# Reading a nanobody interface on a thioesterase fold, mutant by mutant

The target was a member of the thioesterase superfamily, possibly a single domain of a larger protein. The site lay across several strands and their adjoining loops, where hydrophobic side chains were interspersed with polar and positively charged ones. The binder was a 115-residue nanobody.

Target sequence: MARPQLQPREDREVFVVPLDVRPEHIDENNHVNNVVYVGWLQDVGTAHWNARFDDETRARWSWIALRHEIDYLRAIEPGATGVVARTWVGDPQGPRFNRYVRIEDAEGRLCAQGLSEWCLVDAQTLRPARIPAEMLGPFTA

Starting binder sequence: QLQLVESGGGLVQAGGSMRLSCAASRNVDLFIRGWHRQAPGKQRELVAKILQGLKLYADSVKGRFTISRDNTKNTVYLQMNSLKVEDTAVYYCAAYDLSDAEYYWGQGTQVTVSS

The two are predicted to dock like this:
Amino acid sequence: MARPQLQPREDREVFVVPLDVRPEHIDENNHVNNVVYVGWLQDVGTAHWNARFDDETRARWSWIALRHEIDYLRAIEPGATGVVARTWVGDPQGPRFNRYVRIEDAEGRLCAQGLSEWCLVDAQTLRPARIPAEMLGPFTA
Amino acid sequence: QLQLVESGGGLVQAGGSMRLSCAASRNVDLFIRGWHRQAPGKQRELVAKILQGLKLYADSVKGRFTISRDNTKNTVYLQMNSLKVEDTAVYYCAAYDLSDAEYYWGQGTQVTVSS
Repeated sequence: MARPQLQPREDREVFVVPLDVRPEHIDENNHVNNVVYVGWLQDVGTAHWNARFDDETRARWSWIALRHEIDYLRAIEPGATGVVARTWVGDPQGPRFNRYVRIEDAEGRLCAQGLSEWCLVDAQTLRPARIPAEMLGPFTA
Repeated sequence: QLQLVESGGGLVQAGGSMRLSCAASRNVDLFIRGWHRQAPGKQRELVAKILQGLKLYADSVKGRFTISRDNTKNTVYLQMNSLKVEDTAVYYCAAYDLSDAEYYWGQGTQVTVSS
């Protein structure tokens, strides 16, 4: 039975990040190594956060990854160009905030998709912190 | 279930140094770990916390105490330098599991600083 493909929510910003497929990403099976996708999920989330929040906010808050779920649907070949990640966030639940990512090839085909569970920590107190209501705004469409 | 075991306490002269250790019974990388202390007749107070690379210190110990960790041993350390008589207390290791929202405490280790 086919897995449901992740689709962006209409009320969330979809942030797009070009992905650079490099020779060191390629494993002995001549495809992008599965571990590289974990790194991309984290990089894309960080890029979205950095793009929408200023230095002061980024210094105040720290995100701790609790879980990544990844579906590997289509191998990415050596030398592939035009690979992009599309990412958006779900609903905050206390200190938790889910992030969704689609990784697509140049033709728009879904190569991988992921869900990451993140926990917000106040860097000044080192306590888990409820997602402030104003933090959602920059992530909305 | 998580067990925390403190060690390294004892008697030390003022101006001296001591290192406390807290070994966890399993992996604690996603835990906020730290040290609290309780002097006789006083409330338990935070000394230091660590979460991965992030560290926080009470004002009374900044510059004198250093919290650190060893990932391969599931252990957090408190290096205490320039000790003062007012640092005398029972020191407790604490860990908070971000995944399960659970707190865990060690049994405590006595630190006594003599003048």

Every structure and outcome here reflects a prediction model's view of the interface, and none was measured in a lab. Residues are numbered sequentially along each chain, without an antibody numbering scheme.

All three of the nanobody's binding loops reached the target in the starting model. In CDR1, Leu30 rested on target Leu66. In CDR2, Lys49, Leu54 and Leu56 gathered around target Leu126, while Leu51 met target Ile64 and Val121. In CDR3, Tyr96 and Leu98 made hydrophobic contacts, and the backbone of Ser99 hydrogen-bonded to target Arg96. Each mutant was made from, and compared with, the parent sequence, meaning the best design up to that point.

## Around target Pro128 and Leu126

The first mutant had valine in place of Ile50 and phenylalanine in place of Tyr96. Its predicted binding fell far short of the parent sequence's. Binder Ile50 had only grazed target Leu126, while Tyr96 had lain against target Pro128. Both mutations were chemically small, removing a carbon and a hydroxyl group respectively, yet the model could no longer place the binder reliably. The old contacts did not explain so large an effect, and neither mutation was tested alone.

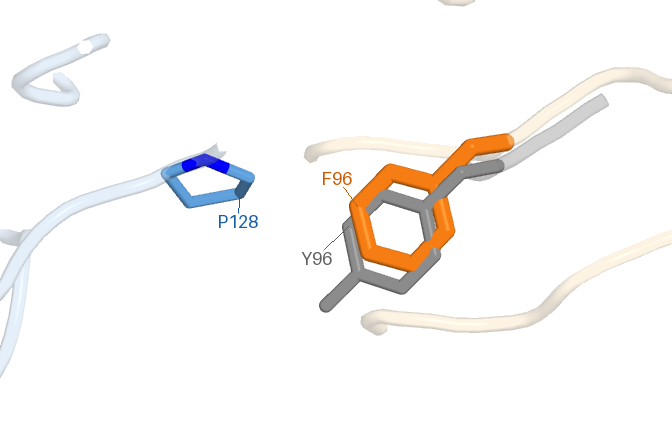
Phenylalanine in place of binder Tyr96 near target Pro128, with the old side chain gray, the new one orange and the target blue. The close-ups each come from a single predicted structure, whose polar contacts are dashed; the discussion ignores those that don't recur across predictions.

When tryptophan in place of Leu54 was modeled, the complex was destabilized. The leucine had touched target Leu126, and the larger indole ring kept that contact while reaching target Ser62 and Ile64. Elsewhere, binder Leu98 lost its contact with target Val121. The extra bulk may have nudged the neighboring packing out of place, a reminder that touching more of the target need not improve the fit.

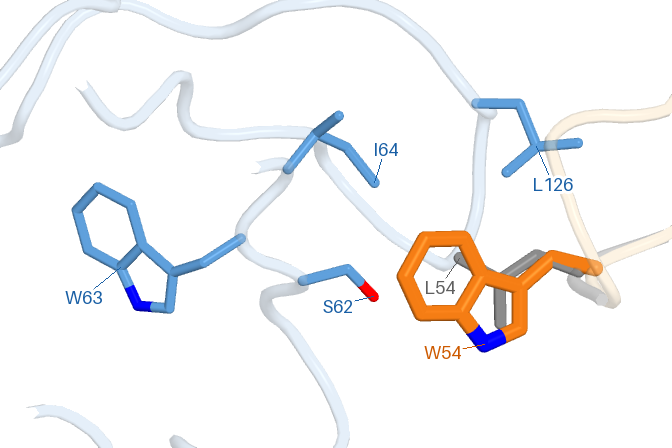
Tryptophan in place of binder Leu54, with target Ser62, Trp63, Ile64 and Leu126.

## CDR3 and target Arg96

The mutant with isoleucine in place of Ser99 was predicted to be a stronger binder than the parent sequence. Position 99 kept its hydrogen bond to target Arg96, which ran through the binder's backbone and so did not need the serine hydroxyl. The differences lay elsewhere: binder Ile32 gained contact with target Pro128 and binder Gln52 with target Ile64, while Leu98 left target Val121. A branched side chain restricts the backbone, so isoleucine may have changed how the binder settled. This mutant became the parent sequence.

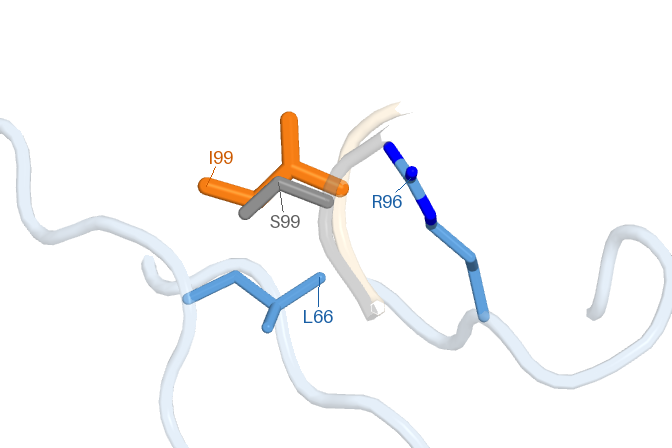
Isoleucine in place of binder Ser99, with target Leu66 and Arg96.

Methionine in place of Arg33, together with leucine in place of Ile99, produced about the same computed binding as the parent sequence. Neither residue at position 33 made lasting contact with the target. Leu99 retained the backbone bond to target Arg96 and also leaned on target Leu66, but the pair of mutations brought no net gain and was not kept.

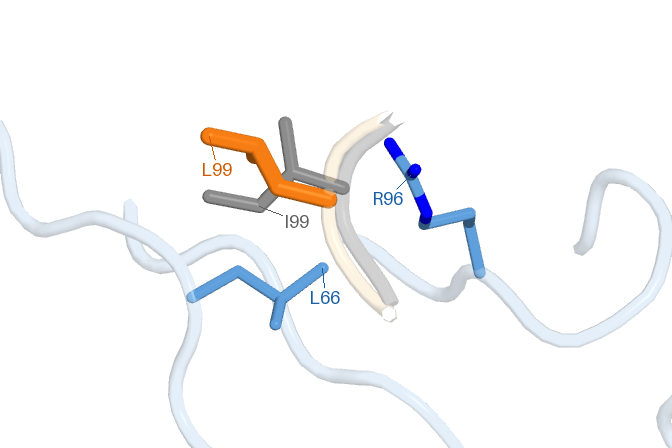
Leucine in place of binder Ile99, with target Leu66 and Arg96.

With glutamate in place of Ala101 and serine in place of Tyr103, predicted binding rose. Binder Ala101 had no consistent partner, whereas the longer, negatively charged Glu101 formed a salt bridge with target Arg96. Position 103 had no stable contact before or after. The charge pairing was the likelier explanation, although the two mutations were not separated. Both were carried forward.

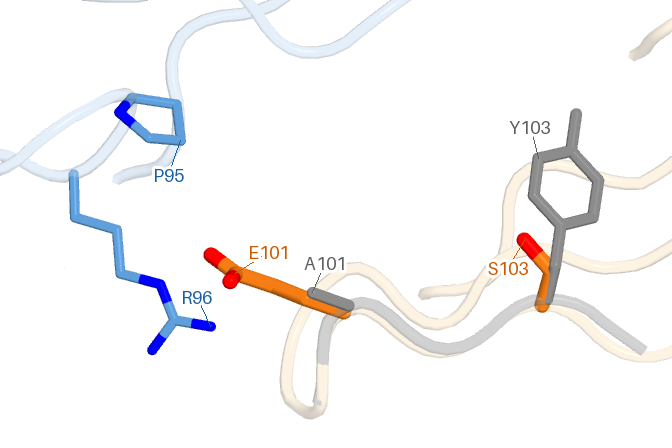
Glutamate in place of binder Ala101 and serine in place of Tyr103, with target Pro95 and Arg96.

The next mutant combined threonine in place of Leu30, glutamate in place of Lys49 and asparagine in place of Ile99. In the prediction, it appeared to compromise binding severely. Binder Leu30 and Ile99 had both rested on target Leu66 in the parent sequence. Lys49 had hydrogen-bonded to the backbone of target Thr125 and Leu126, close to the like charge of target Arg127.

Glutamate might look a better neighbor for that arginine, but it cannot donate hydrogen bonds as lysine does, and the other two mutations put polar groups beside a hydrophobic residue. No dependable complex emerged, so any of these could have contributed.

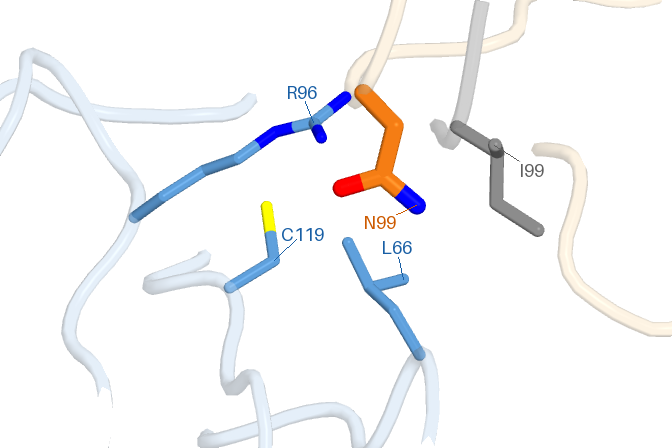
Asparagine in place of binder Ile99, overlaid on the parent sequence's pose, with target Leu66, Arg96 and Cys119.

## The target's Thr125 loop and neighboring strands

Another mutant carried valine in place of Arg33, tyrosine in place of Leu56 and threonine in place of Ser103. Its modeled binding outperformed that of the parent sequence. Binder Tyr56 covered target Thr125 and Leu126, just as the leucine had, while positions 33 and 103 still had no regular partners. The broad aromatic ring may have suited that surface better, or the other mutations may have helped shape the binder. The contacts did not settle the question. All three mutations entered the parent sequence.

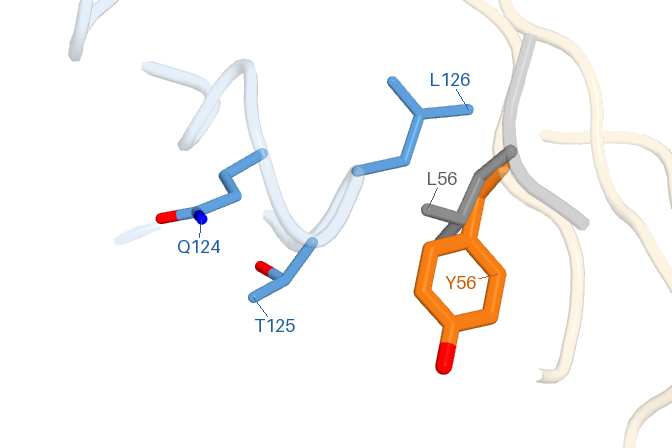
Tyrosine in place of binder Leu56, with target Gln124, Thr125 and Leu126.

When methionine in place of Leu30 and leucine in place of Ile32 were modeled, the complex was greatly destabilized. Binder Met30 still met target Leu66, but position 32 switched from target Pro128 to Leu126. Binder Lys49 also lost its hydrogen bond to the Leu126 backbone, and Tyr56 came away from target Thr125. Leucine and isoleucine differ only in where they branch, so a small change of shape may have unsettled CDR2, though the methionine could have played a part.

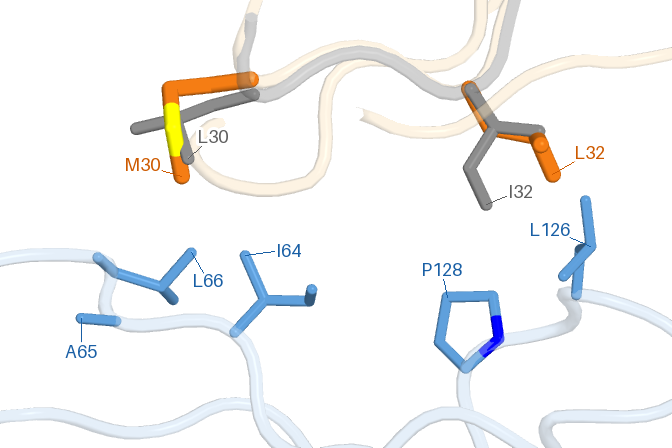
Methionine in place of binder Leu30 and leucine in place of Ile32, with target Ile64, Leu66, Leu126 and Pro128.

The mutant with isoleucine in place of Leu54 and glutamate in place of Leu98 was predicted to be a far weaker binder than the parent sequence. Binder Leu54 had touched target Leu126. Leu98 had by now settled against target Ile64 and Leu66, with its backbone bonded to target Arg96. The mutant had no trustworthy docked structure. Burying a carboxylate among hydrophobic side chains is costly, which made glutamate a plausible cause without clearing the mutation at position 54.

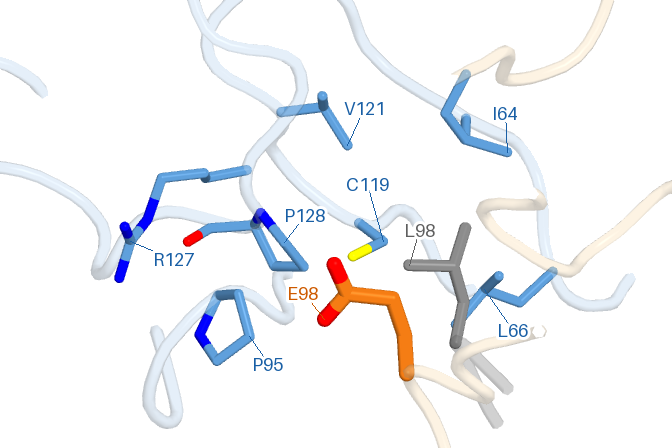
Glutamate in place of binder Leu98, overlaid on the parent sequence's pose, with target residues including Ile64, Leu66, Cys119, Val121 and Pro128.

Glutamine in place of Ile32, paired with methionine in place of Tyr96, produced much looser computed binding. Binder Met96 still reached target Pro128, but Gln32 left that proline and only brushed target Thr125 and Leu126. Binder Leu98 traded target Leu66 for Pro128. Once again, Lys49 lost its bond to the target's Leu126 backbone and Tyr56 lost target Thr125. The same losses in two mutants at position 32 suggested that isoleucine there helped seat CDR2, although neither mutant isolated it.

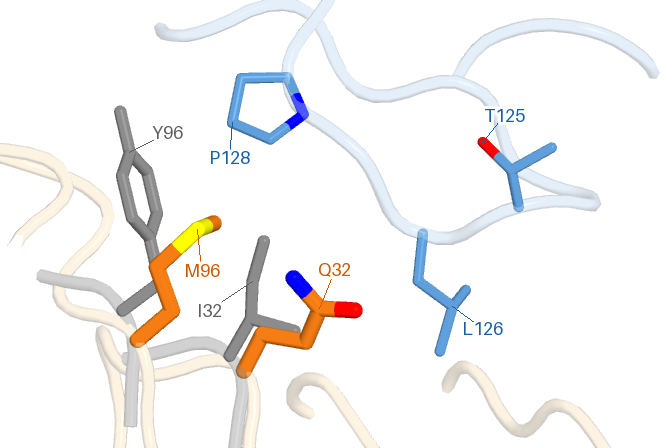
Glutamine in place of binder Ile32 and methionine in place of Tyr96, with target Thr125, Leu126 and Pro128.

With phenylalanine in place of Leu51, predicted binding fell sharply. Binder Leu51 had nestled against target Ile64 and Val121, and this mutation alone left the model unsure where the binder belonged. Both side chains are hydrophobic, so size or shape was the probable problem: a rigid ring may not have fitted the space that leucine filled.

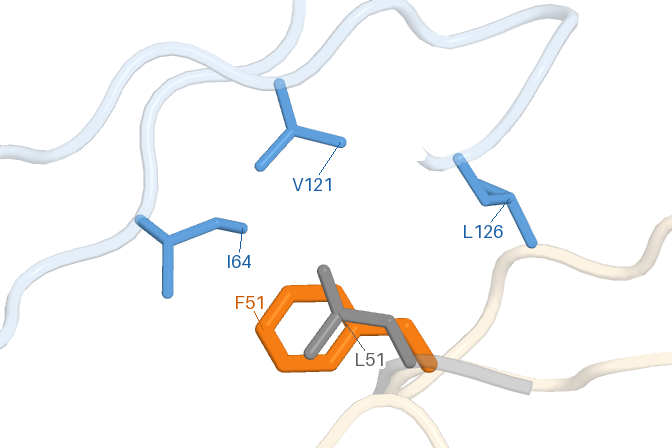
Phenylalanine in place of binder Leu51, with target Ile64, Val121 and Leu126.

Tryptophan in place of Ile32, arginine in place of Leu54 and tyrosine in place of Lys55 together appeared to weaken modeled binding greatly. Binder Ile32 had sat on target Pro128 and Leu54 on target Leu126, which Lys55 had only skimmed. The mutant docked differently. Its Trp32 lightly touched target Asn50 and Ala51, and Tyr55 had no lasting partner. Arg54 formed a salt bridge with target Glu13 while lying against the similarly charged target Arg52. The added bulk and charge probably suited the original site poorly, and the new salt bridge did not compensate.

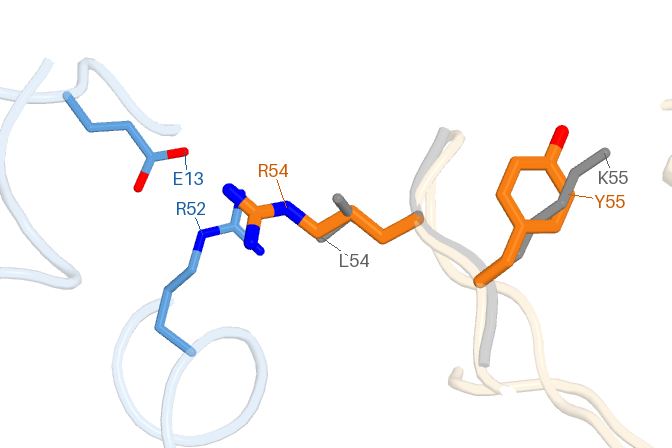
Arginine in place of binder Leu54 and tyrosine in place of Lys55, with the earlier binder overlaid on the mutant's pose beside target Glu13 and Arg52.

## Beside target Pro95 and Arg96

A further mutant had methionine in place of Val33, arginine in place of Ile99 and glycine in place of Glu101. It underperformed the parent sequence in predicted binding. Position 33 remained without a steady partner, and binder Arg99 preserved the backbone bond to target Arg96. Glu101 had made only glancing contact with target Pro95 and Arg96 in this parent sequence, and glycine lost even that. These small contact changes explained little. Adding a positive charge and removing a negative one near a target arginine may have been unfavorable, and glycine may have loosened the loop.

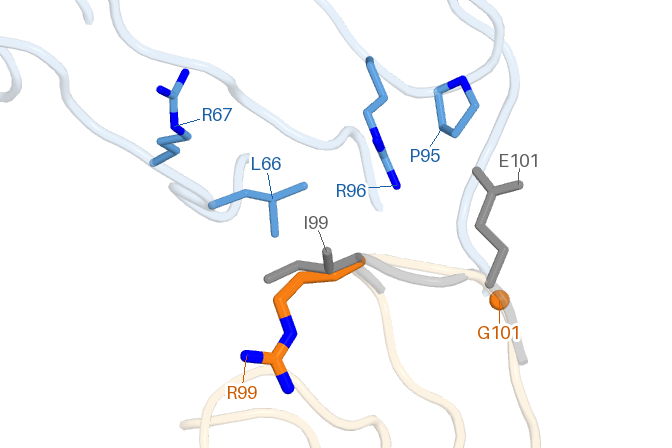
Arginine in place of binder Ile99 and glycine in place of Glu101, with target Leu66, Arg67, Pro95 and Arg96.

## CDR2 and target Leu126

Modeling asparagine in place of Leu54 gave a less stable complex. Binder Asn54 still touched target Leu126, so the partner was unchanged. Asparagine is close to leucine in size, but its polar amide was presumably a poorer match for a hydrocarbon surface. Together with the earlier tryptophan, it suggested that position 54 favored a hydrophobic side chain of moderate size.

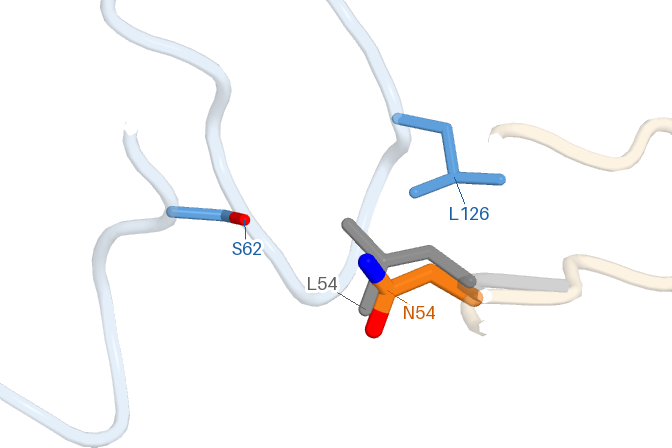
Asparagine in place of binder Leu54, with target Ser62 and Leu126.

The mutant with valine in place of Lys49 and tyrosine in place of Leu54 was computed to be a much weaker binder than the parent sequence. Both original residues had pressed against target Leu126, and the lysine had also bonded to the backbone of target Thr125 and Leu126. The model found no convincing arrangement for the mutant. Valine's side chain cannot make those bonds, and tyrosine brought bulk where tryptophan had fared poorly, so either could have mattered.

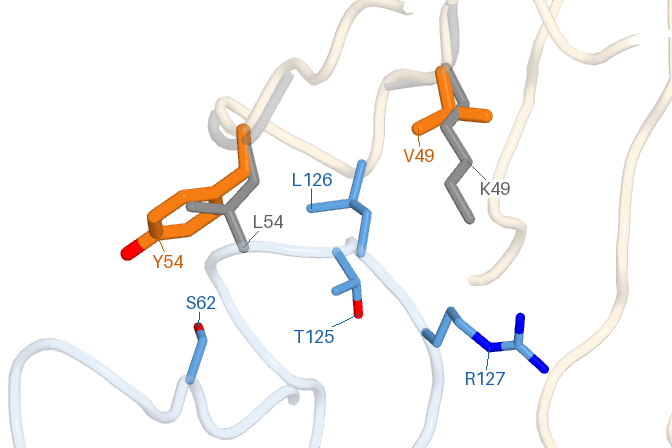
Valine in place of binder Lys49 and tyrosine in place of Leu54, overlaid on the parent sequence's pose, with target Ser62, Thr125, Leu126 and Arg127.

Isoleucine in place of Lys49, with serine in place of Leu51, produced far looser predicted binding. The binder gave up both the amine that had bonded to the target backbone and the leucine that had covered target Ile64 and Val121. Its placement became too uncertain to read new contacts. Serine was probably too small and polar for that patch, but its effect could not be separated from the loss of lysine.

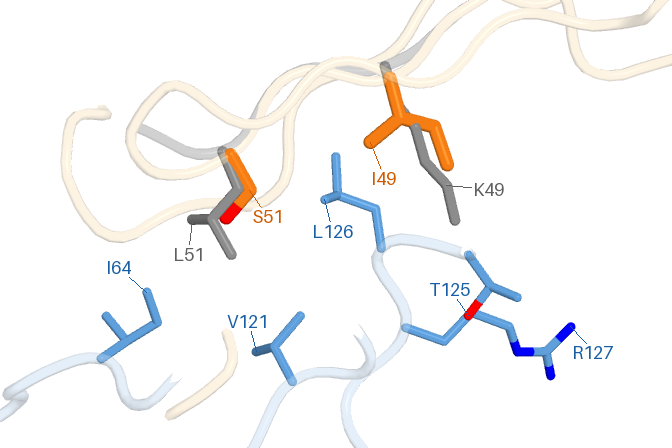
Isoleucine in place of binder Lys49 and serine in place of Leu51, overlaid on the parent sequence's pose, with target Ile64, Val121, Thr125, Leu126 and Arg127.

With methionine in place of Lys49 and isoleucine in place of Tyr56, modeled binding dropped steeply. Both original residues had engaged target Thr125 and Leu126, and without them no reliable complex was predicted. Methionine resembles lysine's long stem but lacks its amine, so the result fitted the idea that those hydrogen bonds mattered. Losing the tyrosine ring may have added to the cost.

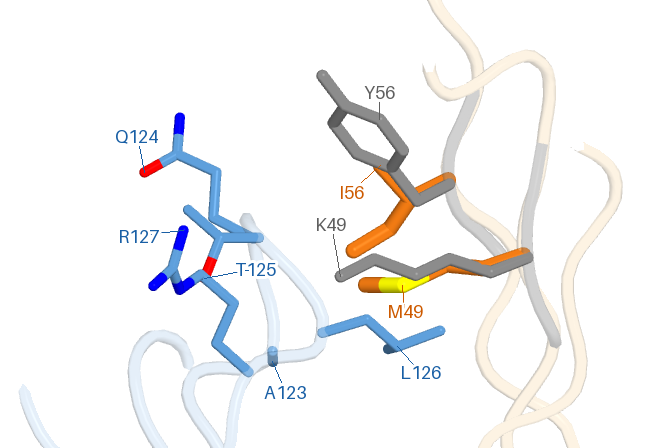
Methionine in place of binder Lys49 and isoleucine in place of Tyr56, overlaid on the parent sequence's pose, with target Ala123 through Arg127.

## The interface as a whole

The best design was the seventh mutant. Relative to the start, it carried valine in place of Arg33, tyrosine in place of Leu56, isoleucine in place of Ser99, glutamate in place of Ala101 and threonine in place of Tyr103. Its predicted binding was far better than the starting design's, and its interface was modeled with confidence.

Final binder sequence: QLQLVESGGGLVQAGGSMRLSCAASRNVDLFIVGWHRQAPGKQRELVAKILQGLKYYADSVKGRFTISRDNTKNTVYLQMNSLKVEDTAVYYCAAYDLIDEETYWGQGTQVTVSS

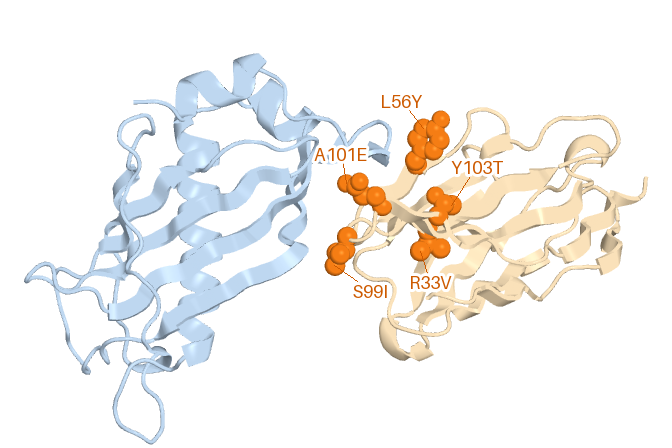
The whole final complex, with the target pale blue, the binder pale orange and the side chains that differ from the start as orange spheres.

The predictions favored a binder that covered the target's hydrophobic strands with closely fitted side chains. Binder Leu30 and Leu98 met target Leu66, while Leu51, Gln52 and Leu98 shared target Ile64, and Ile32 and Tyr96 rested on target Pro128. Around target Leu126, the preferred binder residues were Leu54, Tyr56 and Lys49, which could donate hydrogen bonds to the target backbone. Every mutant lacking that lysine fared far worse, although each carried at least one other mutation.

Near target Arg96, the models favored backbone hydrogen bonds from CDR3, isoleucine or leucine at binder position 99, and probably an acidic residue at 101. The clearest things to avoid, each tested alone, were phenylalanine at 51 and either bulky tryptophan or polar asparagine at 54. Less directly, the predictions argued against replacing Ile32 or Lys49, placing a negative charge at 98, or making CDR3 more positive beside target Arg96.